A binding site that mixes oily side chains with charged ones poses a chemical problem: a partner has to cover the nonpolar surface without stranding a charge away from water. The target here, a YfbK domain-containing protein from Enterobacteriaceae, offers such a site, with leucines and aromatic rings close to arginines and acidic residues.

The target sequence, possibly just one domain of the protein, is MCIRDRPSEDMRFRAAVDAYGQKLRGSEYLNNTSWQQIKQWAQKAKVEDPHGYRAELIRLIGLAKDLGLALIHI

The starting design, a helical minibinder of 90 residues, is SNEEKLKLVIATLNLIIRIIATSDEKDDKKHVNEFIKIAEELLKNITDKKIKKALEAMIKVAKDDFKKLSKKDFVKELSKSFEALIKAMQ

In silico complex, binder last:
């Protein structure tokens, strides 16, 4: 992360990561939060992304939305 | 498909490891906890014994070694256990 002196944006990105993980697991605390909302949170987190982690999170959220899922049978 | 769902979960676990490796230490506990919860949820859906063993070993690393090892060594051990899981899935 190249912008470490902006903790509110870093915290916003990490909150999006946590929300994504919770929704993927089917957490009831996220039932009223859509995949699109989590994606928007990740997109609005204005962090430098030198390793591509924000981009990867956004990609994974898109896949989860397309699969229509909480975490599931394998 | 179930294969696509598994790939998504595996990619998610990989992303969290990478985030832990490069994040400030104040957030590590939360990310490790989320990693464990996702991995435990995945474990409920695995029947293959080799994959199950590898996944259980990775969860144990995440639970036990986080408190015992430096961050660098923890990330190294967690990454090793993740790669063992990937190998078991092949």
């Amino acid at each position: 992360m190249c912008i470490r002196d902006r903790p509110s944006e870093d915290m916003r990105f990490r909150a999006a990561v946590d929300a994504y993980g919770q929704k993927l697991r089917g957490s009831e605390y996220l039932n009223n939060t859509s995949w699109q909302q989590i994606k928007q949170w990740a997109q609005k987190a204005k962090v430098e992304d030198p390793h591509g982690y924000r981009a990867e999170l956004i990609r994974l959220i898109g896949l989860a939305k397309d699969l229509g899922l909480a975490l599931i049978h394998i | 498909s179930n294969e696509e769902k598994l790939k998504l979960v595996i990619a998610t676990l990989n992303l969290i490891i990478r985030i832990i490796a490069t994040s400030d230490e104040k957030d590590d506990k939360k990310h490790v906890n989320e990693f464990i919860k996702i991995a435990e949820e995945l474990l409920k859906n695995i029947t293959d014994k080799k994959i199950k063993k590898a996944l259980e070993a990775m969860i144990k690393v995440a639970k036990d070694d986080f408190k015992k090892l430096s961050k660098k060594d923890f990330v190294k051990e967690l990454s090793k256990s993740f790669e063992a899981l990937i190998k078991a899935m092949q």

All structures and binding effects described here are predicted by computation, and none is measured. Changes are always made in the binder, whose first two helices face the target. Each mutant is built on and compared with the reference, the best design so far, which at first is the starting design.

## Lysine 5 and glutamate 34

Binder K5 lies against target L69 and I72, while E34 touches target G21, hydrogen-bonds to the Q22 backbone and forms a salt bridge with R25. What does K5M/E34H do?

The calculation strongly disfavors it. M5 rests on target L69 and I74, and H34 hydrogen-bonds to target D18 and R25, but the salt bridge is gone, as is the hydrogen bond from binder N45 to the target I72 backbone. A mostly neutral histidine may be a poor substitute for a carboxylate beside arginine, though either change could be responsible.

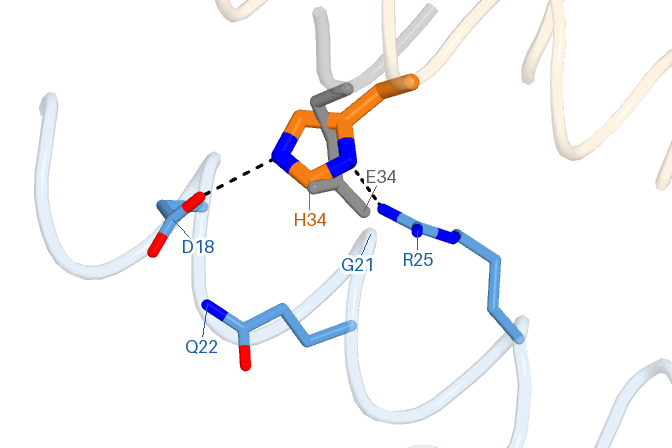
E34H is shown with target D18, G21, Q22 and R25, with the old side chain gray, the new one orange and target residues blue. In every panel, a dashed line is a polar contact in that particular model; the discussion ignores those that don't recur across predictions.

## Two basic residues on helix 1

Binder K5 meets the target's L69 loop, and R18 lies on target Y53 with a hydrogen bond involving backbone. How does K5L/R18M compare?

It is expected to reduce affinity sharply. L5 only grazes target L67 and L69, while M18 stays on Y53 without the hydrogen bond. Leucine may lack the reach of lysine, and the pair also removes two positive charges.

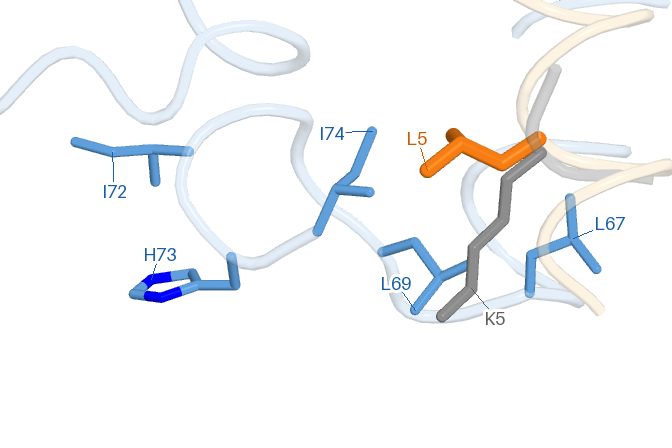
K5L is shown with target L67, L69, I72 and I74.

## Isoleucine 19 and lysine 37

Binder I19 nestles against target F13, V17 and Y53. On helix 2, K37 touches target R25, placing like charges together. What follows from I19L/K37T?

This mutant is heavily disfavored by the calculation. T37 still touches target R25 without the repulsion, but L19 loses target F13. Leucine branches farther from the backbone than isoleucine and may fit this patch less well, although the threonine's effect is not separated out.

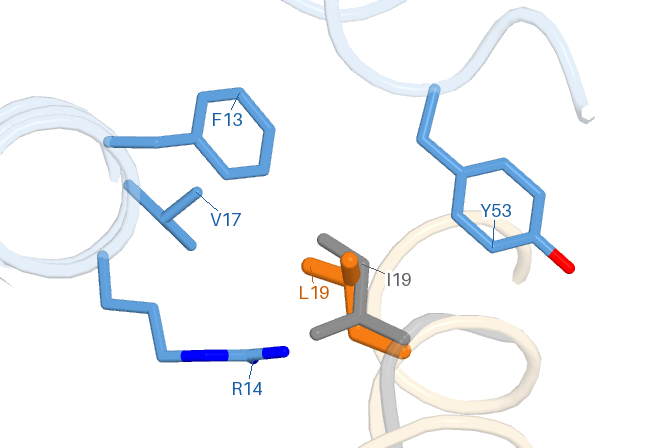
I19L is shown with target F13, V17 and Y53.

## Leucine 8 and lysine 37

Binder L8 sits among target L24, L60, L63 and A64, and K37 is still beside target R25. How does L8T/K37L fare?

The calculation favors it, and it becomes the reference. L37 lies against target R25, plausibly covering the arginine's hydrocarbon stem without a competing charge. T8 gives up the leucine's partners and touches target L69 instead. That trade offers no obvious explanation for a gain, and neither change can be credited alone.

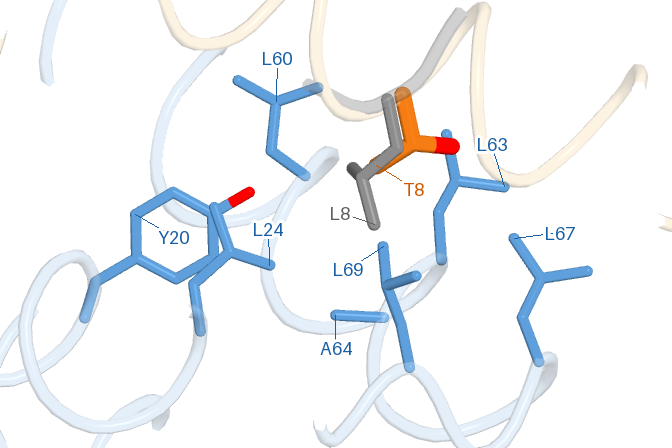
L8T is shown with target L24, L60, L63, A64 and L69.

## Threonine 12 and arginine 18

Binder T12 hydrogen-bonds to target Y20 and touches both Y20 and L24, while R18 rests on target Y53. What is the effect of T12I/R18Q?

A large drop in affinity is expected. Q18 keeps the arginine's contacts, including the backbone hydrogen bond. I12 touches target Y20 and L60 but has no hydroxyl to offer the tyrosine, and binder L15 loses L60. The missing hydrogen bond is a likely cost, though the lost charge at 18 may also matter.

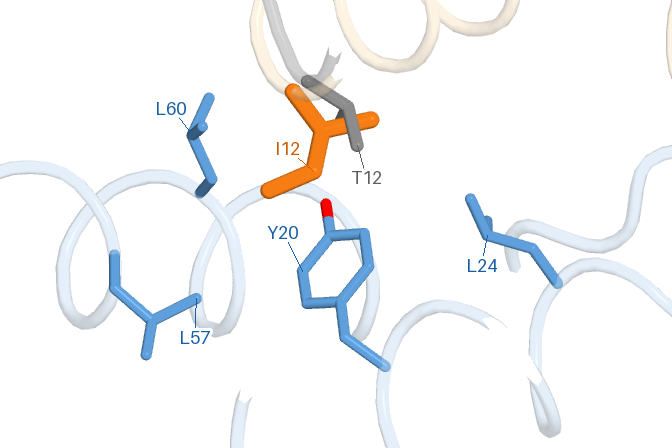
T12I is shown with target Y20, L24 and L60.

## Isoleucine 19 and glutamate 41

Binder I19 covers the patch around target F13 and Y53, and E41 leans on target L71. Where does I19S/E41K lead?

It is strongly disfavored, and the calculation finds no reliable binding arrangement, so new contacts cannot be described. Serine would leave a nonpolar patch poorly covered, and lysine would bring positive charge near target R25. Either could account for the result.

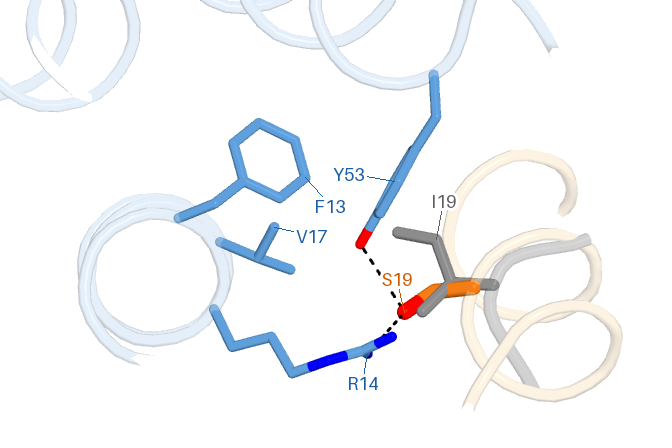
I19S is shown with target F13, V17 and Y53.

## The end of helix 1

Binder T22 touches target H51 and Y53, and S23, in the following loop, just brushes target R14. What happens with T22S/S23E?

The mutant is expected to reduce affinity greatly, and the binder sits differently on the target. E23 forms a salt bridge with target R14 but also approaches the like-charged D10, while S22 has no lasting contact. The new ion pair apparently cannot offset the repulsion, the lost packing or the shift.

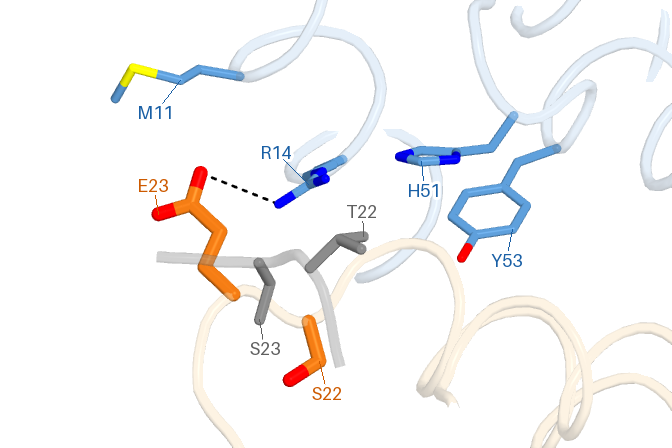
T22S and S23E are shown with target R14, H51 and Y53.

## Glutamate 4 and leucine 37

Binder E4 rests on target L67, and L37 on target R25. How does the calculation treat E4I/L37F?

It disfavors the pair by a wide margin. Both new side chains keep the same partners, but binder I19 loses target F13 and binder I38 loses R25. The bulky ring might nudge helix 2 out of place, though the contacts do not settle the cause.

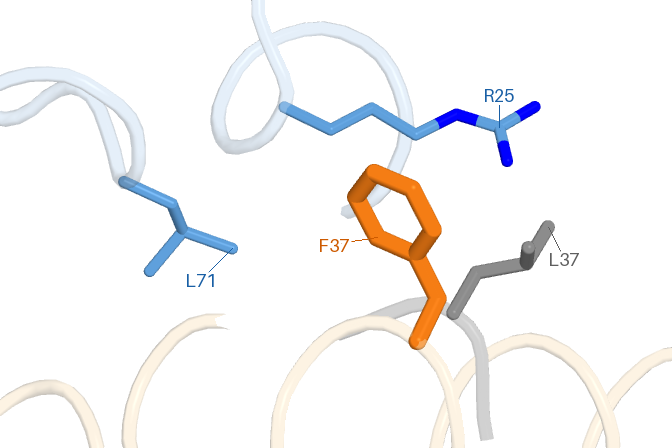
L37F is shown with target R25 and L71.

## Glutamate 41 and asparagine 45

In the reference, binder E41 touches target L71 and N45 touches target I74. What comes of E41Y/N45Y?

It is expected to reduce affinity. Y41 lies against target R25 and I72, and Y45 also meets I72, so the earlier partners are lost. The rings may suit this loop less well than smaller polar groups, and an acid near R25 has been removed.

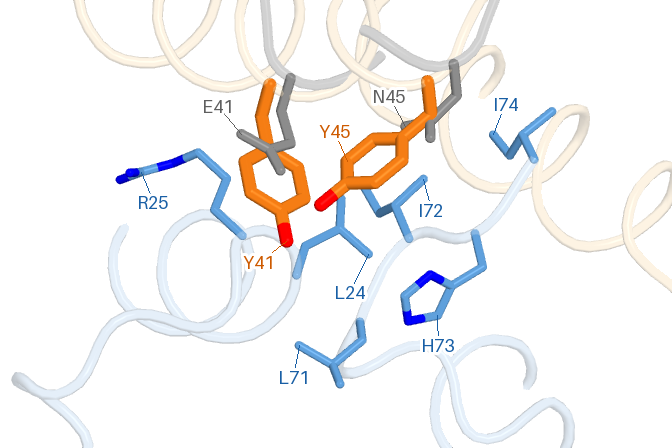
E41Y and N45Y are shown with target R25, L71, I72 and I74.

## Glutamate 4 and aspartate 27

Binder E4 lies on target L67, and D27 forms a salt bridge with target R14. What does E4G/D27E bring?

Predicted affinity is essentially unchanged, and the reference stays. G4 hardly reaches target L67, and E27 touches R14 without the salt bridge, while binder K30 gains a contact with target D18. Neither original interaction seems essential, unless the effects cancel.

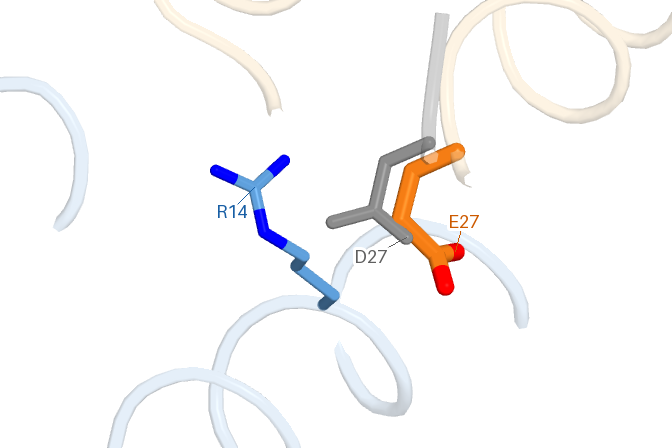
D27E is shown with target R14.

## Leucine 15 and aspartate 27

Binder L15 is surrounded by target Y53, E56, L57 and L60, while D27 pairs with target R14. How does L15K/D27E turn out?

The calculation strongly disfavors it. The binder shifts to another arrangement in which neither new residue keeps a stable contact. Since D27E is tolerated in the previous mutant, L15K is the likelier cause: burying a charge among leucines is costly, even with target E56 nearby.

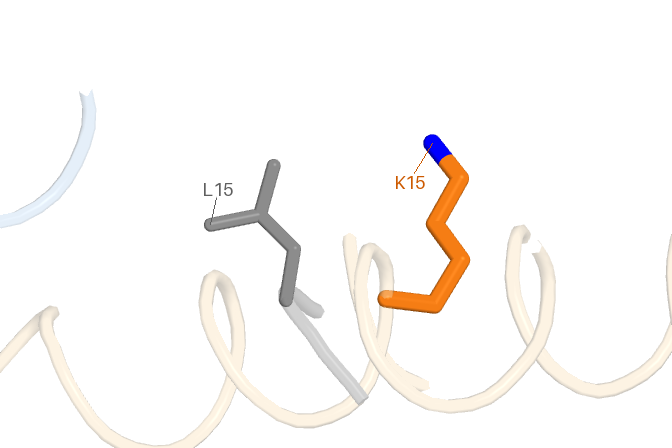
L15K is shown with the old binder overlaid on the new arrangement and no target residue near enough to draw.

## Isoleucine 38 and asparagine 45

Binder I38 lies against target L24 and R25, and N45 against target I74. What is predicted for I38S/N45L?

Affinity is expected to fall steeply, and no dependable structure of the complex emerges. Serine probably leaves a gap where isoleucine supports helix 2 on the target, although leucine at 45 could share the blame.

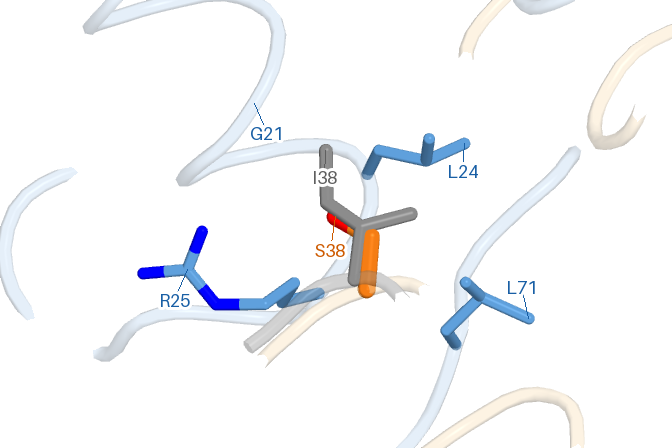
I38S is shown with target G21, L24 and R25.

## Aspartate 24 and histidine 31

Binder D24 sits in a loop without steady target contact, while H31 touches and hydrogen-bonds to target R14. What does D24K/H31Y do?

This mutant is expected to enhance affinity and becomes the reference, keeping L8T/K37L. Y31 loses the hydrogen bond but spans target R14 and V17, the latter no longer touched by binder I19. A larger ring plausibly covers both the arginine and the valine well. K24 has no steady contact, but its reversed charge could still contribute.

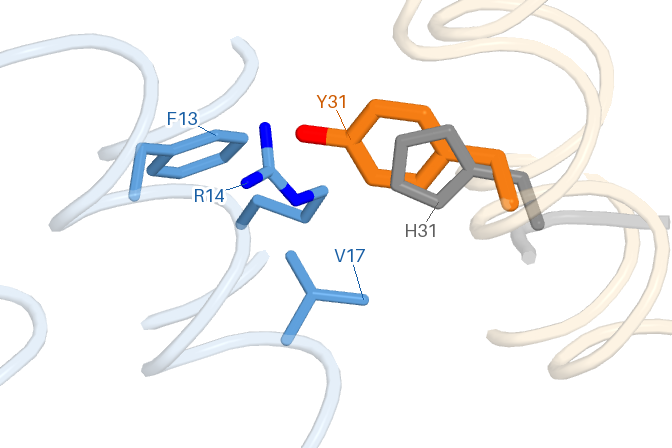
H31Y is shown with target F13, R14 and V17.

## Helices 3 and 4

Neither binder K52 nor I86 makes a steady contact with the target. How does K52R/I86T compare with the reference?

The calculation rates the two about equal, and the reference is retained. Both new residues also stay clear of the interface, which probably explains the lack of effect.

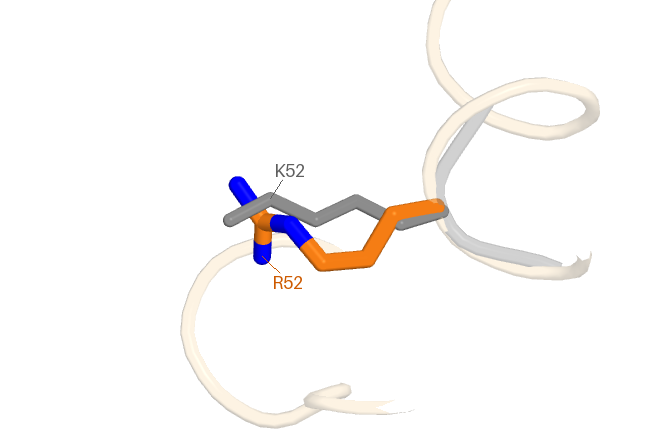
K52R is shown with no target residue close enough to draw.

## Threonine 12 and glutamate 41

Binder T12 hydrogen-bonds to target Y20 and touches L24, and E41 now contacts both target R25 and L71. What results from T12A/E41S?

The pair is strongly disfavored by the calculation. A12 still touches target Y20 but loses the hydrogen bond and L24, while S41 keeps its partners without the negative charge. As with T12I, the missing hydroxyl is a plausible cause, though the acid at 41 may count too.

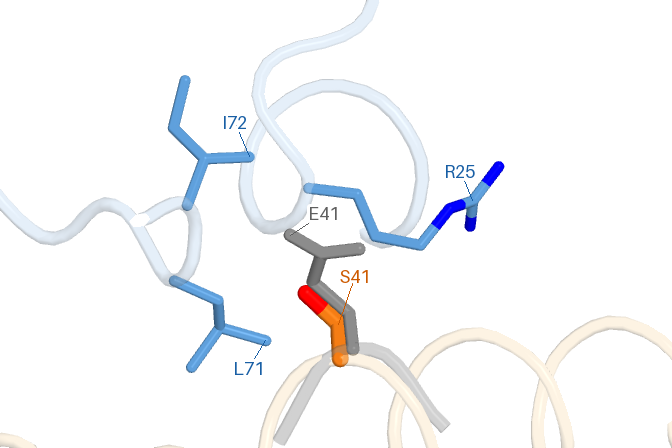
E41S is shown with target R25, L71 and I72.

## Lysine 5 and arginine 18

Binder K5 now stretches across target L67, L69 and I74, and R18 remains on target Y53. What is the outcome of K5G/R18F?

Reduced affinity is expected, so the reference stands. G5 only skims the lysine's partners. F18 keeps the contact and backbone hydrogen bond with target Y53, but binder T22 loses its own hydrogen bond to that tyrosine. Thinner packing at 5 or the loss of positive charge may explain the decline.

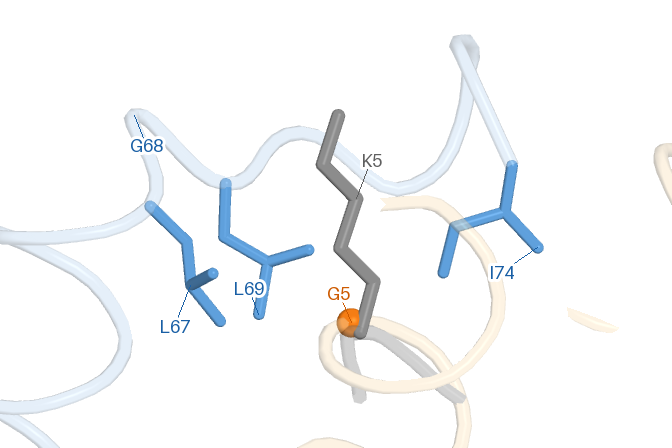
K5G is shown with target L67, L69 and I74.

The best design overall carries L8T/D24K/H31Y/K37L. The calculation favors it strongly over the starting design and models its interface with confidence.

Its sequence is SNEEKLKTVIATLNLIIRIIATSKEKDDKKYVNEFILIAEELLKNITDKKIKKALEAMIKVAKDDFKKLSKKDFVKELSKSFEALIKAMQ

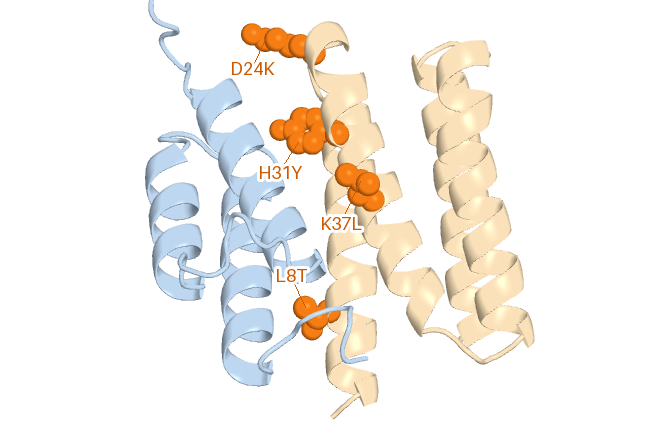
The final complex is shown with the target pale blue, the binder pale orange and the side chains that differ from the start as orange spheres.

## What this target wants

Because the changes come in pairs, preferences at single positions are inferences. On binder helix 1, the predictions favor leucine at 15 against target Y53, L57 and L60, isoleucine at 19 against F13 and Y53, and threonine at 12 to hydrogen-bond with Y20. They also favor keeping binder K5 along the target's L69 loop, and R18 and T22 beside target Y53. Threonine is accommodated at 8.

On helix 2, the predictions favor tyrosine at 31 over target R14 and V17, and a nonpolar I38 near target G21. Around target R25 they favor acids at 34 and 41 and leucine at 37, with binder N45 meeting the target's terminal loop. Binder positions 4, 27, 52 and 86 tolerate at least one substitution.

The mutants the predictions disfavor suggest what to avoid: a charge at 15, serine at 19 or 38, loss of the hydroxyl at 12, loss of the acids near target R25, and aromatic rings at 37, 41 or 45. Extra hydrophobicity or an added salt bridge does not by itself ensure better predicted binding.